A binder for this site on phosphoribosylglycinamide formyltransferase has to satisfy two kinds of surface at once: a largely nonpolar patch of helix and strand, and neighbouring loops that offer charges of both signs, a tyrosine and exposed backbone. The binder here was a 125-residue nanobody. Nothing was measured experimentally, so all structures and binding effects are computational predictions.

Target sequence: MNIVVLISGNGSNLQAIIDACKTNKIKGTVRAVFSNKADAFGLERARQAGIATHTLIASAFDSREAYDRELIHEIDMYAPDVVVLAGFMRILSPAFVSHYAGRLLNIHPSLLPKYPGLHTHRQALENGDEEHGTSVHFVTDELDGGPVILQAKVPVFAGDSEDDITARVQTQEHAIYPLVISWFADGRLKMHENAAWLDGQRLPPQGYAADE

Starting nanobody: EVQLVESGGRLVRTGGSLRLSCAASGYTDDDFIMGWFRQAPGKEREVVAAIFWIVGSTWYADSVKGRFTISRDNAKNTVYLQMNSLKPEDTAVYYCARQKRASLFWGTVEEYDYWGQGTQVTVSS

This is the structural model for those sequences.
């Protein structure tokens, strides 16, 4: 199982995925890490693990489409079975999404469909939510709107800062993202008809562990 | 091997409360479901509640919704069943169980691989 990971920053989810591959929790290998930022610390995590790194800077390209064509070309050199977005802060073109349809995963720091897009922790705090969380989903053309596979909830307490929420959510992300990738590597997880399927069963809209 | 030990079953009055515990050993991963089942005399074993360990999401049988709460303590490898507003029909032996690997069939007895010895709960009228 060949895995390619895309990042833009710290890469803490990437590290959790690398560690899960080392312990054979994920029956796969991270073959390469790509970033749109030369200074992303996640690139250093990859180098320290002996994983190939690549940087594609947007200003070197005439358009998003040209960028994505080159990104696809370079990713495909690693023959990925799955492409994993782990804090990749660039909107991907329909061509990119279509090329990896059914094998493109993302993690989003909200209980989707709540708070698609940016500043999810701030929105949860400002709206007085008692719960927040993170969602692993297949990527489709809709912004953060592809089929949800698994969500993890965290409590929100009075007096929490954005940093408190970030740390609490990240702890859950490091648990569930490797798990979902392991389901994919084991052949248990598939996308059909714009829905997520686990072990041949269609998952509900909020994923496997949805509350009743 | 996973071993499960229930405790806390006793005689209580109708309307009373009781908390069951299930201590577990031998956990090697977190992709599993813990469940509480019960078996009344002359009846089949039936699901009461279940919890997906890694994220803490829960499910309940309709007969106990709003009255019973399943929870976990990761540090102690322990699952709990808080039972409130107890009724005589809740009288049963309560079993803790674990699926070896989490499945969509959280309430199906045949999907559970490891079982505790059971603890008796008796609700007097």

In the starting model, the nanobody's CDR1 formed salt bridges with target K25 and R188. CDR2 lay against target A152, A175 and L179 and extended to the C-terminal loop around Y208, while CDR3 met target R188 and the stretch from Q201 to Y208. A script chose the edits, and each variant was built on and compared with the best design so far, which I call the reference.

The first variant was V55->L in CDR2, where the valine had rested against target A152 in a strand. It was predicted to be a far worse binder, and the starting design stayed the reference. No reliable bound pose emerged, so there were no new contacts to read. Leucine is longer than valine and branches one carbon farther out, and that shape may have fitted poorly against the strand.

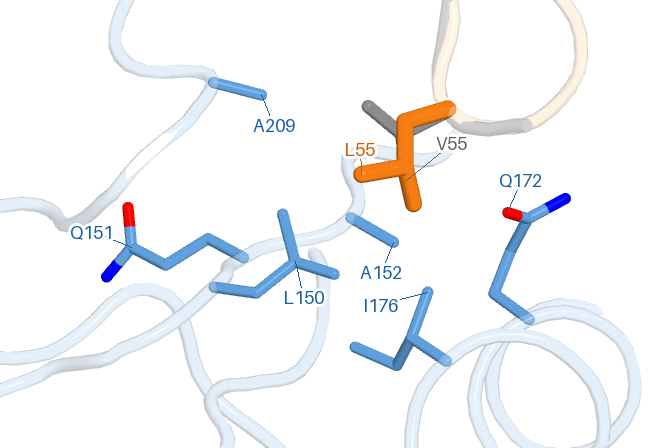
V55->L laid onto the starting pose, with the old side chain gray, the new one orange and target residues including Q151, A152 and I176 blue. Each close-up shows one of several predicted models, with close polar atoms joined by dashes; the text follows the consensus of the predictions, so the two can differ.

S57->R/A102->L changed two small residues. Binder S57 had touched target A209 and hydrogen-bonded to its backbone, while binder A102 had lain against target Y208 and bonded through its own backbone to target R188. The predicted call was sharply reduced binding, and the pair was dropped. The nanobody could not be placed with confidence. Crowding by the larger side chains is plausible, though either edit could have been responsible.

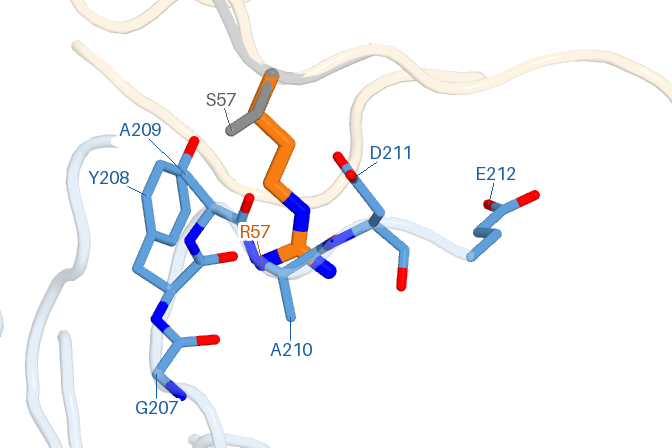
S57->R laid onto the reference pose, beside the target loop from G207 to E212.

S103->G/F105->R came next, in CDR3. The serine had made a backbone hydrogen bond to target Y208, and the phenylalanine had leaned on target Q201. Honestly, this one looked like an improvement in the prediction, and it became the reference. Binder G103 kept the backbone bond, which needs no side chain, and R105 found no lasting partner. The gains appeared next door, where binder W106 now hydrogen-bonded to target Y208 and touched A209. Meanwhile, binder W59 lost target E212 and binder L104 lost target L203. The loop may have settled in a way that favored the tryptophan, but neither edit can take the credit alone.

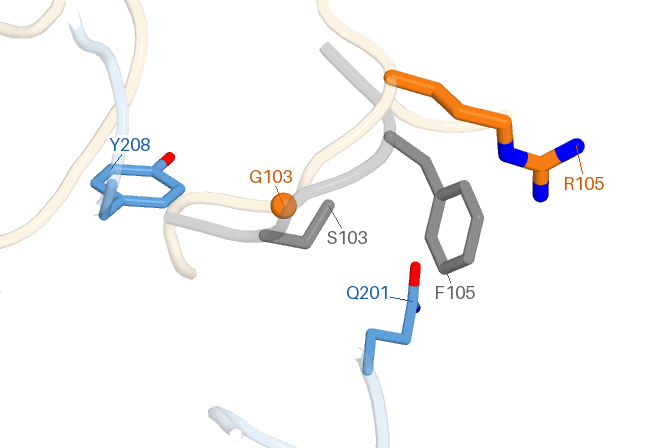
S103->G/F105->R, shown with target Q201 and Y208.

I54->V/V55->M altered adjacent CDR2 residues: I54, which had covered target A175 and L179 on the helix, and V55, which had met target A152. Computed binding was greatly weakened relative to the reference, which was kept. With no trustworthy pose, I can only suggest that the shorter valine gave up helix contact, that the long methionine fitted as poorly as leucine had, or both.

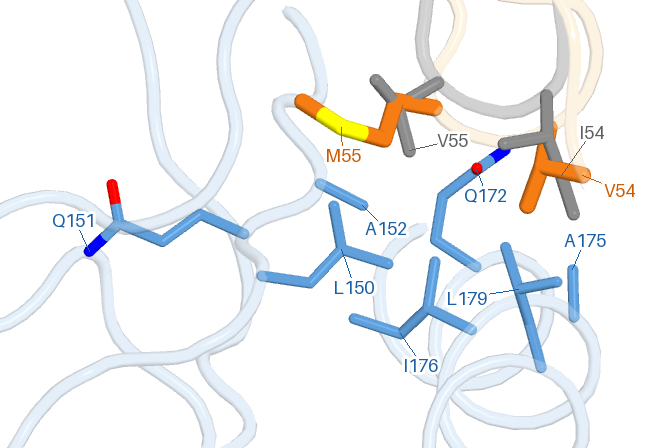
I54->V/V55->M, with target residues including A152, A175, I176 and L179.

In I33->V/V55->I, the CDR1 isoleucine had only grazed target Y208, and the CDR2 valine had still been sitting on target A152. The model marked this as probably a better binder, so both edits were carried forward. Binder V33 remained just within reach of target Y208, while binder I55 lightly brushed target L150, Q151, A152, Q172 and I176. Unlike leucine and methionine, isoleucine keeps valine's branch at the beta carbon, so it may have added reach while preserving a useful shape. Such light contacts explain little, however, and the two edits were never separated.

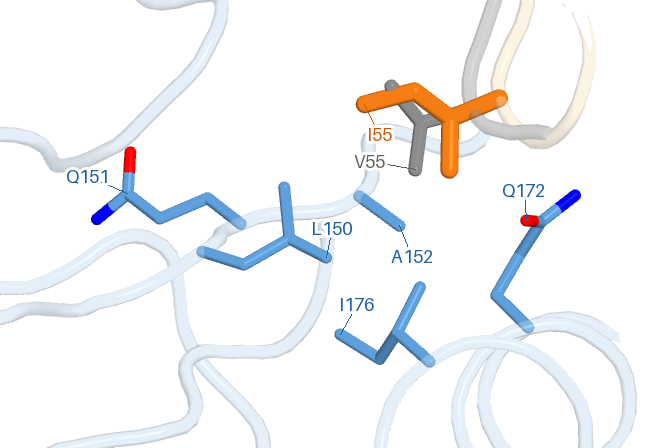
V55->I among target L150, Q151, A152, Q172 and I176.

D31->V/R101->D changed the charges around target R188. Binder D31 had formed a salt bridge with it, hydrogen-bonded to target W183 and touched L179. Binder R101 had lain against R188 despite their like charges, and in this reference it also paired with target D199. The prediction was a large loss of binding, and the reference stood. No dependable pose was found. Putting an acid near an arginine sounds attractive, but these edits removed the partners in two salt bridges and may have set the new aspartate against target D199.

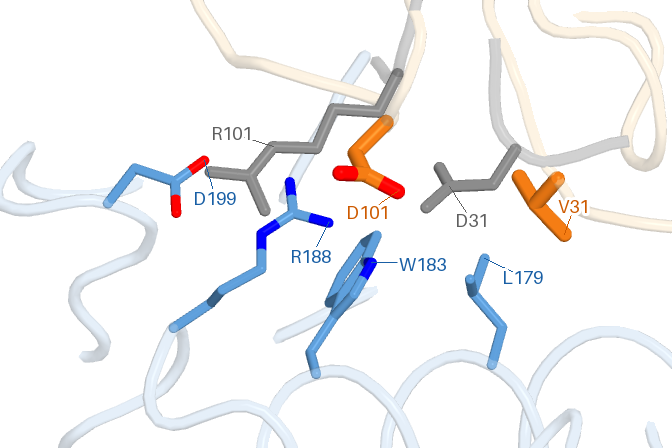
D31->V/R101->D, with target L179, W183, R188 and D199.

F52->K/I55->H replaced two CDR2 hydrophobes. The phenylalanine had pressed against target Y208 and A209, and the isoleucine had skimmed the patch around target A152. Frankly, the modelled variant looked like a big step backward, and it was discarded. Its position on the target was uncertain. Lysine and histidine are costlier to take out of water than the residues they replaced, so either could have been a poor match for these mostly nonpolar contacts.

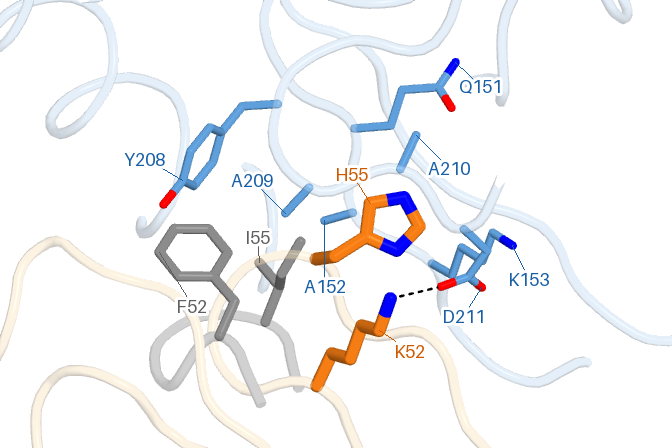
F52->K/I55->H, with target residues including A152, K153, Y208 and A209.

R101->Q/A102->R moved an arginine one place along CDR3. Binder R101 had contacted target R188 and D199, and binder A102 had touched target Y208 while its backbone bonded to R188. The predicted binding call was much weaker than the reference, so neither edit was kept. The model gave no convincing pose. Losing the salt bridge to D199 may have mattered, as may forcing a long cation into an alanine's space beside R188.

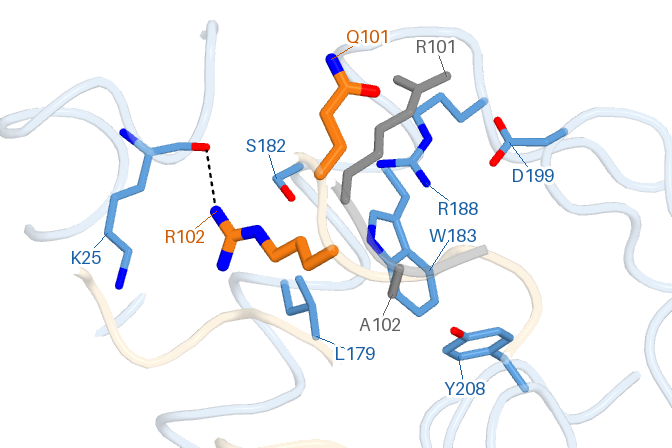
R101->Q/A102->R, with target residues including W183, R188, D199 and Y208.

L104->R was a single CDR3 edit, at a leucine that had rested on target Q201 and Y208. It came out of the computation as probably a better binder and became the reference. The arginine hydrogen-bonded to the backbone of target R202 and A209, lay along L203, Y208 and D211, and made a backbone-to-backbone bond with D211. Arginine probably suited this loop because its aliphatic stem can pack while its tip donates hydrogen bonds to exposed carbonyls.

Nearby contacts changed too. Binder W59 regained target E212 and binder W106 reached target A210. In exchange, binder F52 lost its contact with target A209, and the hydrogen bonds from binder S57 to A209 and from binder A102 to target R188 disappeared.

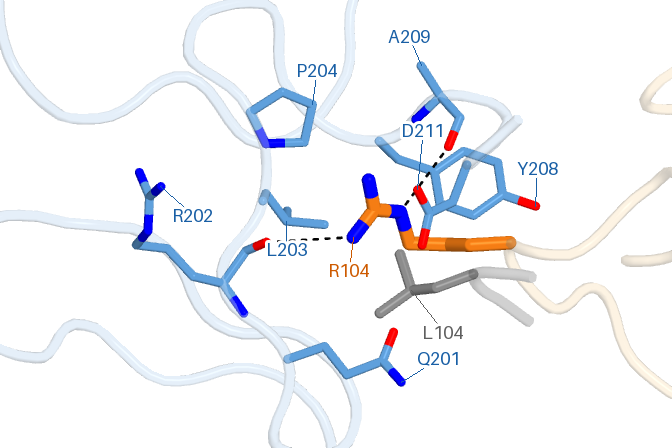
L104->R, with target residues including R202, L203, Y208, A209 and D211.

D30->I replaced the CDR1 aspartate that had formed a salt bridge with target K25. The predicted call was strongly reduced binding, and the aspartate stayed. The isoleucine made no consistent contact with the target. Because the edit came alone, it offered fairly direct evidence that this charge pair mattered in the model.

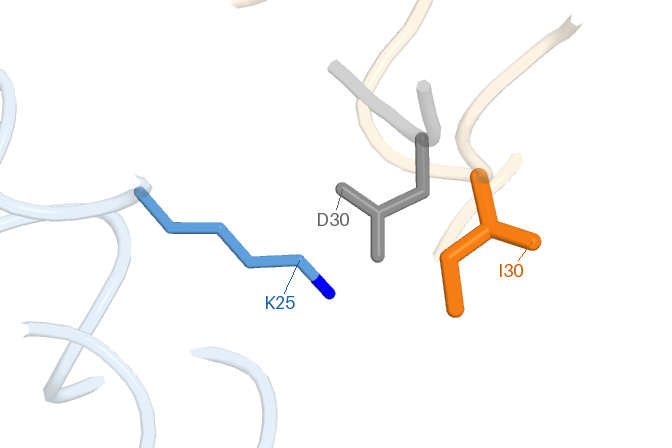
D30->I, shown with target K25.

I54->L/A102->F changed an isoleucine that had covered target A175 and L179, and an alanine that by then only skirted target R188 and Y208. Honestly, the prediction looked like a major step backward, and the reference was unchanged. Binder L54 kept A175 but not L179. Binder F102 contacted target L179, W183 and Y208 and made a backbone hydrogen bond to R188, while binder D31 lost its salt bridge to that arginine. My reading is that the new aromatic contacts did not repay what was disturbed around them, although the blame cannot be divided between the edits.

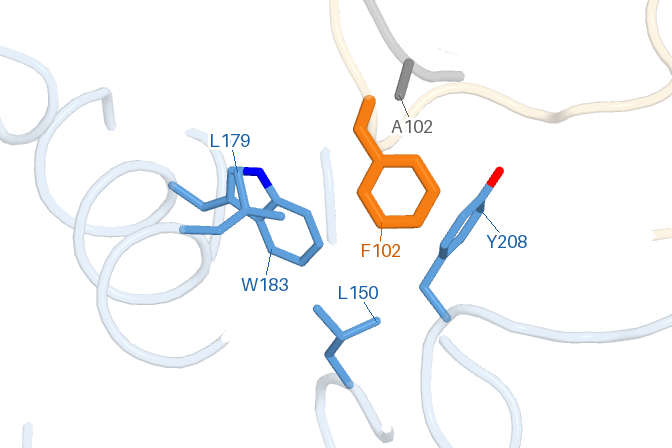
A102->F among target L150, L179, W183 and Y208.

R104->N shortened the residue that had bonded to the backbone of target R202, A209 and D211 and lain along L203 and Y208. Modelled binding was weakened relative to the reference, so the arginine was retained. The pose shifted, with the asparagine bonding to the backbone of target L198 and touching Q201. Binder F52, S57 and A102 recovered their earlier contacts, while W59 and W106 lost those gained with the arginine. That reversal suggested that hydrogen bonding alone was not enough here, and that length or charge also counted.

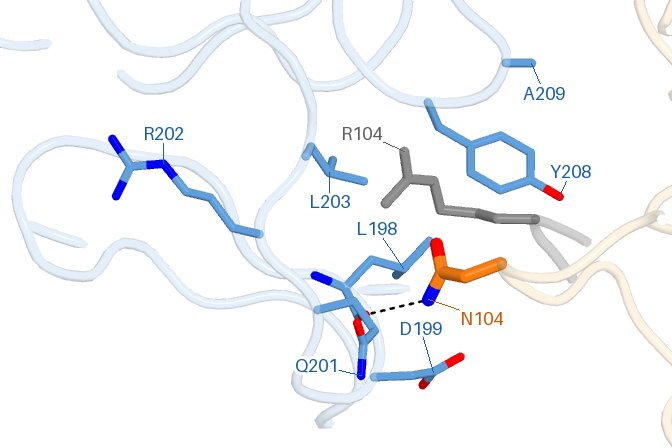
R104->N, with target residues including L198, Q201, R202 and Y208.

T108->R edited a CDR3 threonine that had no stable contact with the target. By the prediction it was probably a neutral change, and it was not adopted. The arginine found no regular partner either, which would explain why the added charge made so little difference.

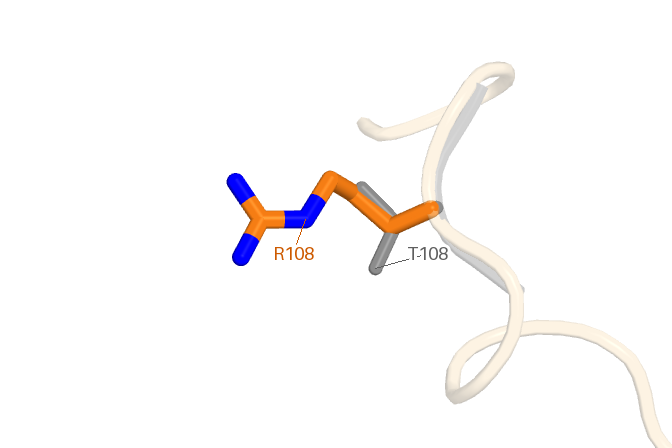
T108->R, with no target residue near enough to draw.

E111->Q neutralized a CDR3 glutamate that had likewise made no persistent target contact. The predicted call was essentially no effect on binding, and the reference stayed. The glutamine also remained unengaged, so this charge probably contributed little to the interface.

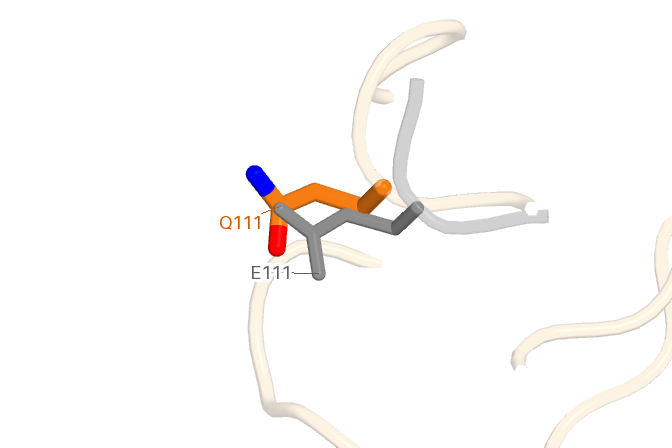
E111->Q, with no target residue within drawing distance.

W106->I replaced the CDR3 tryptophan that had hydrogen-bonded to target Y208 and lain against both Y208 and A210. In the model it looked like a large step backward and was rejected. No well-defined pose remained. Isoleucine is hydrophobic but has neither the broad indole face nor its hydrogen-bond donor, and one or both were probably needed.

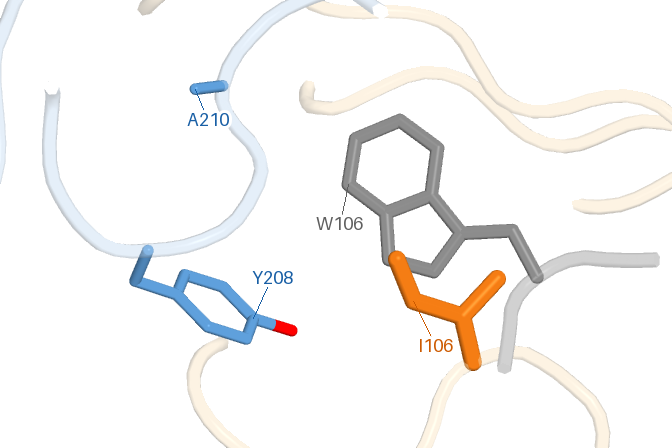
W106->I, shown with target Y208 and A210.

The best design overall was therefore I33->V/V55->I/S103->G/L104->R/F105->R. It was predicted to bind far better than the starting nanobody, with moderate confidence in the modelled interface.

Final nanobody: EVQLVESGGRLVRTGGSLRLSCAASGYTDDDFVMGWFRQAPGKEREVVAAIFWIIGSTWYADSVKGRFTISRDNAKNTVYLQMNSLKPEDTAVYYCARQKRAGRRWGTVEEYDYWGQGTQVTVSS

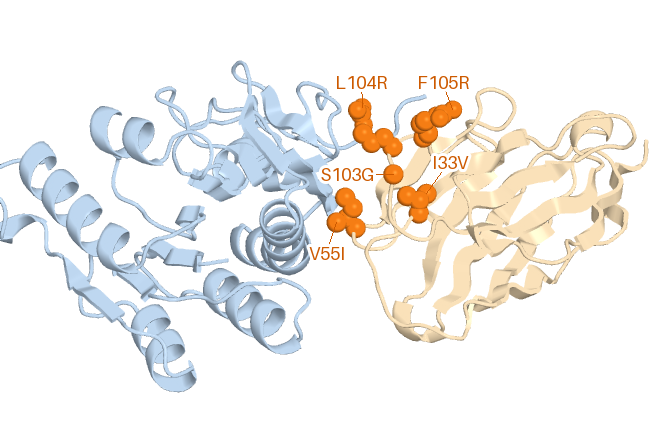
The whole final complex, with the target pale blue, the binder pale orange and the side chains that differ from the start as orange spheres.

For this target, the predictions favored a CDR3 that gripped the C-terminal loop: arginine at binder position 104 to reach the target's backbone, tryptophan at 106 against target Y208, and a backbone bond to that tyrosine from 103, where glycine sufficed. In CDR1 they favored aspartates at 30 and 31, facing target K25 and R188, with the cleaner evidence at 30. In CDR2 they favored nonpolar side chains of particular shapes: F52 against target Y208, I54 across target A175 and L179, and a beta-branched residue at 55 beside target A152. Binder W59 also contacted the loop but was never varied.

The predictions argued against leucine at binder position 55, asparagine at 104, and isoleucine at 30 or 106. They also disfavored bulk at 102, polar replacements at 52 and 55, and giving up R101, although those edits were only seen in pairs. Changing the charge at 108 or 111, away from the contacts, brought no predicted benefit.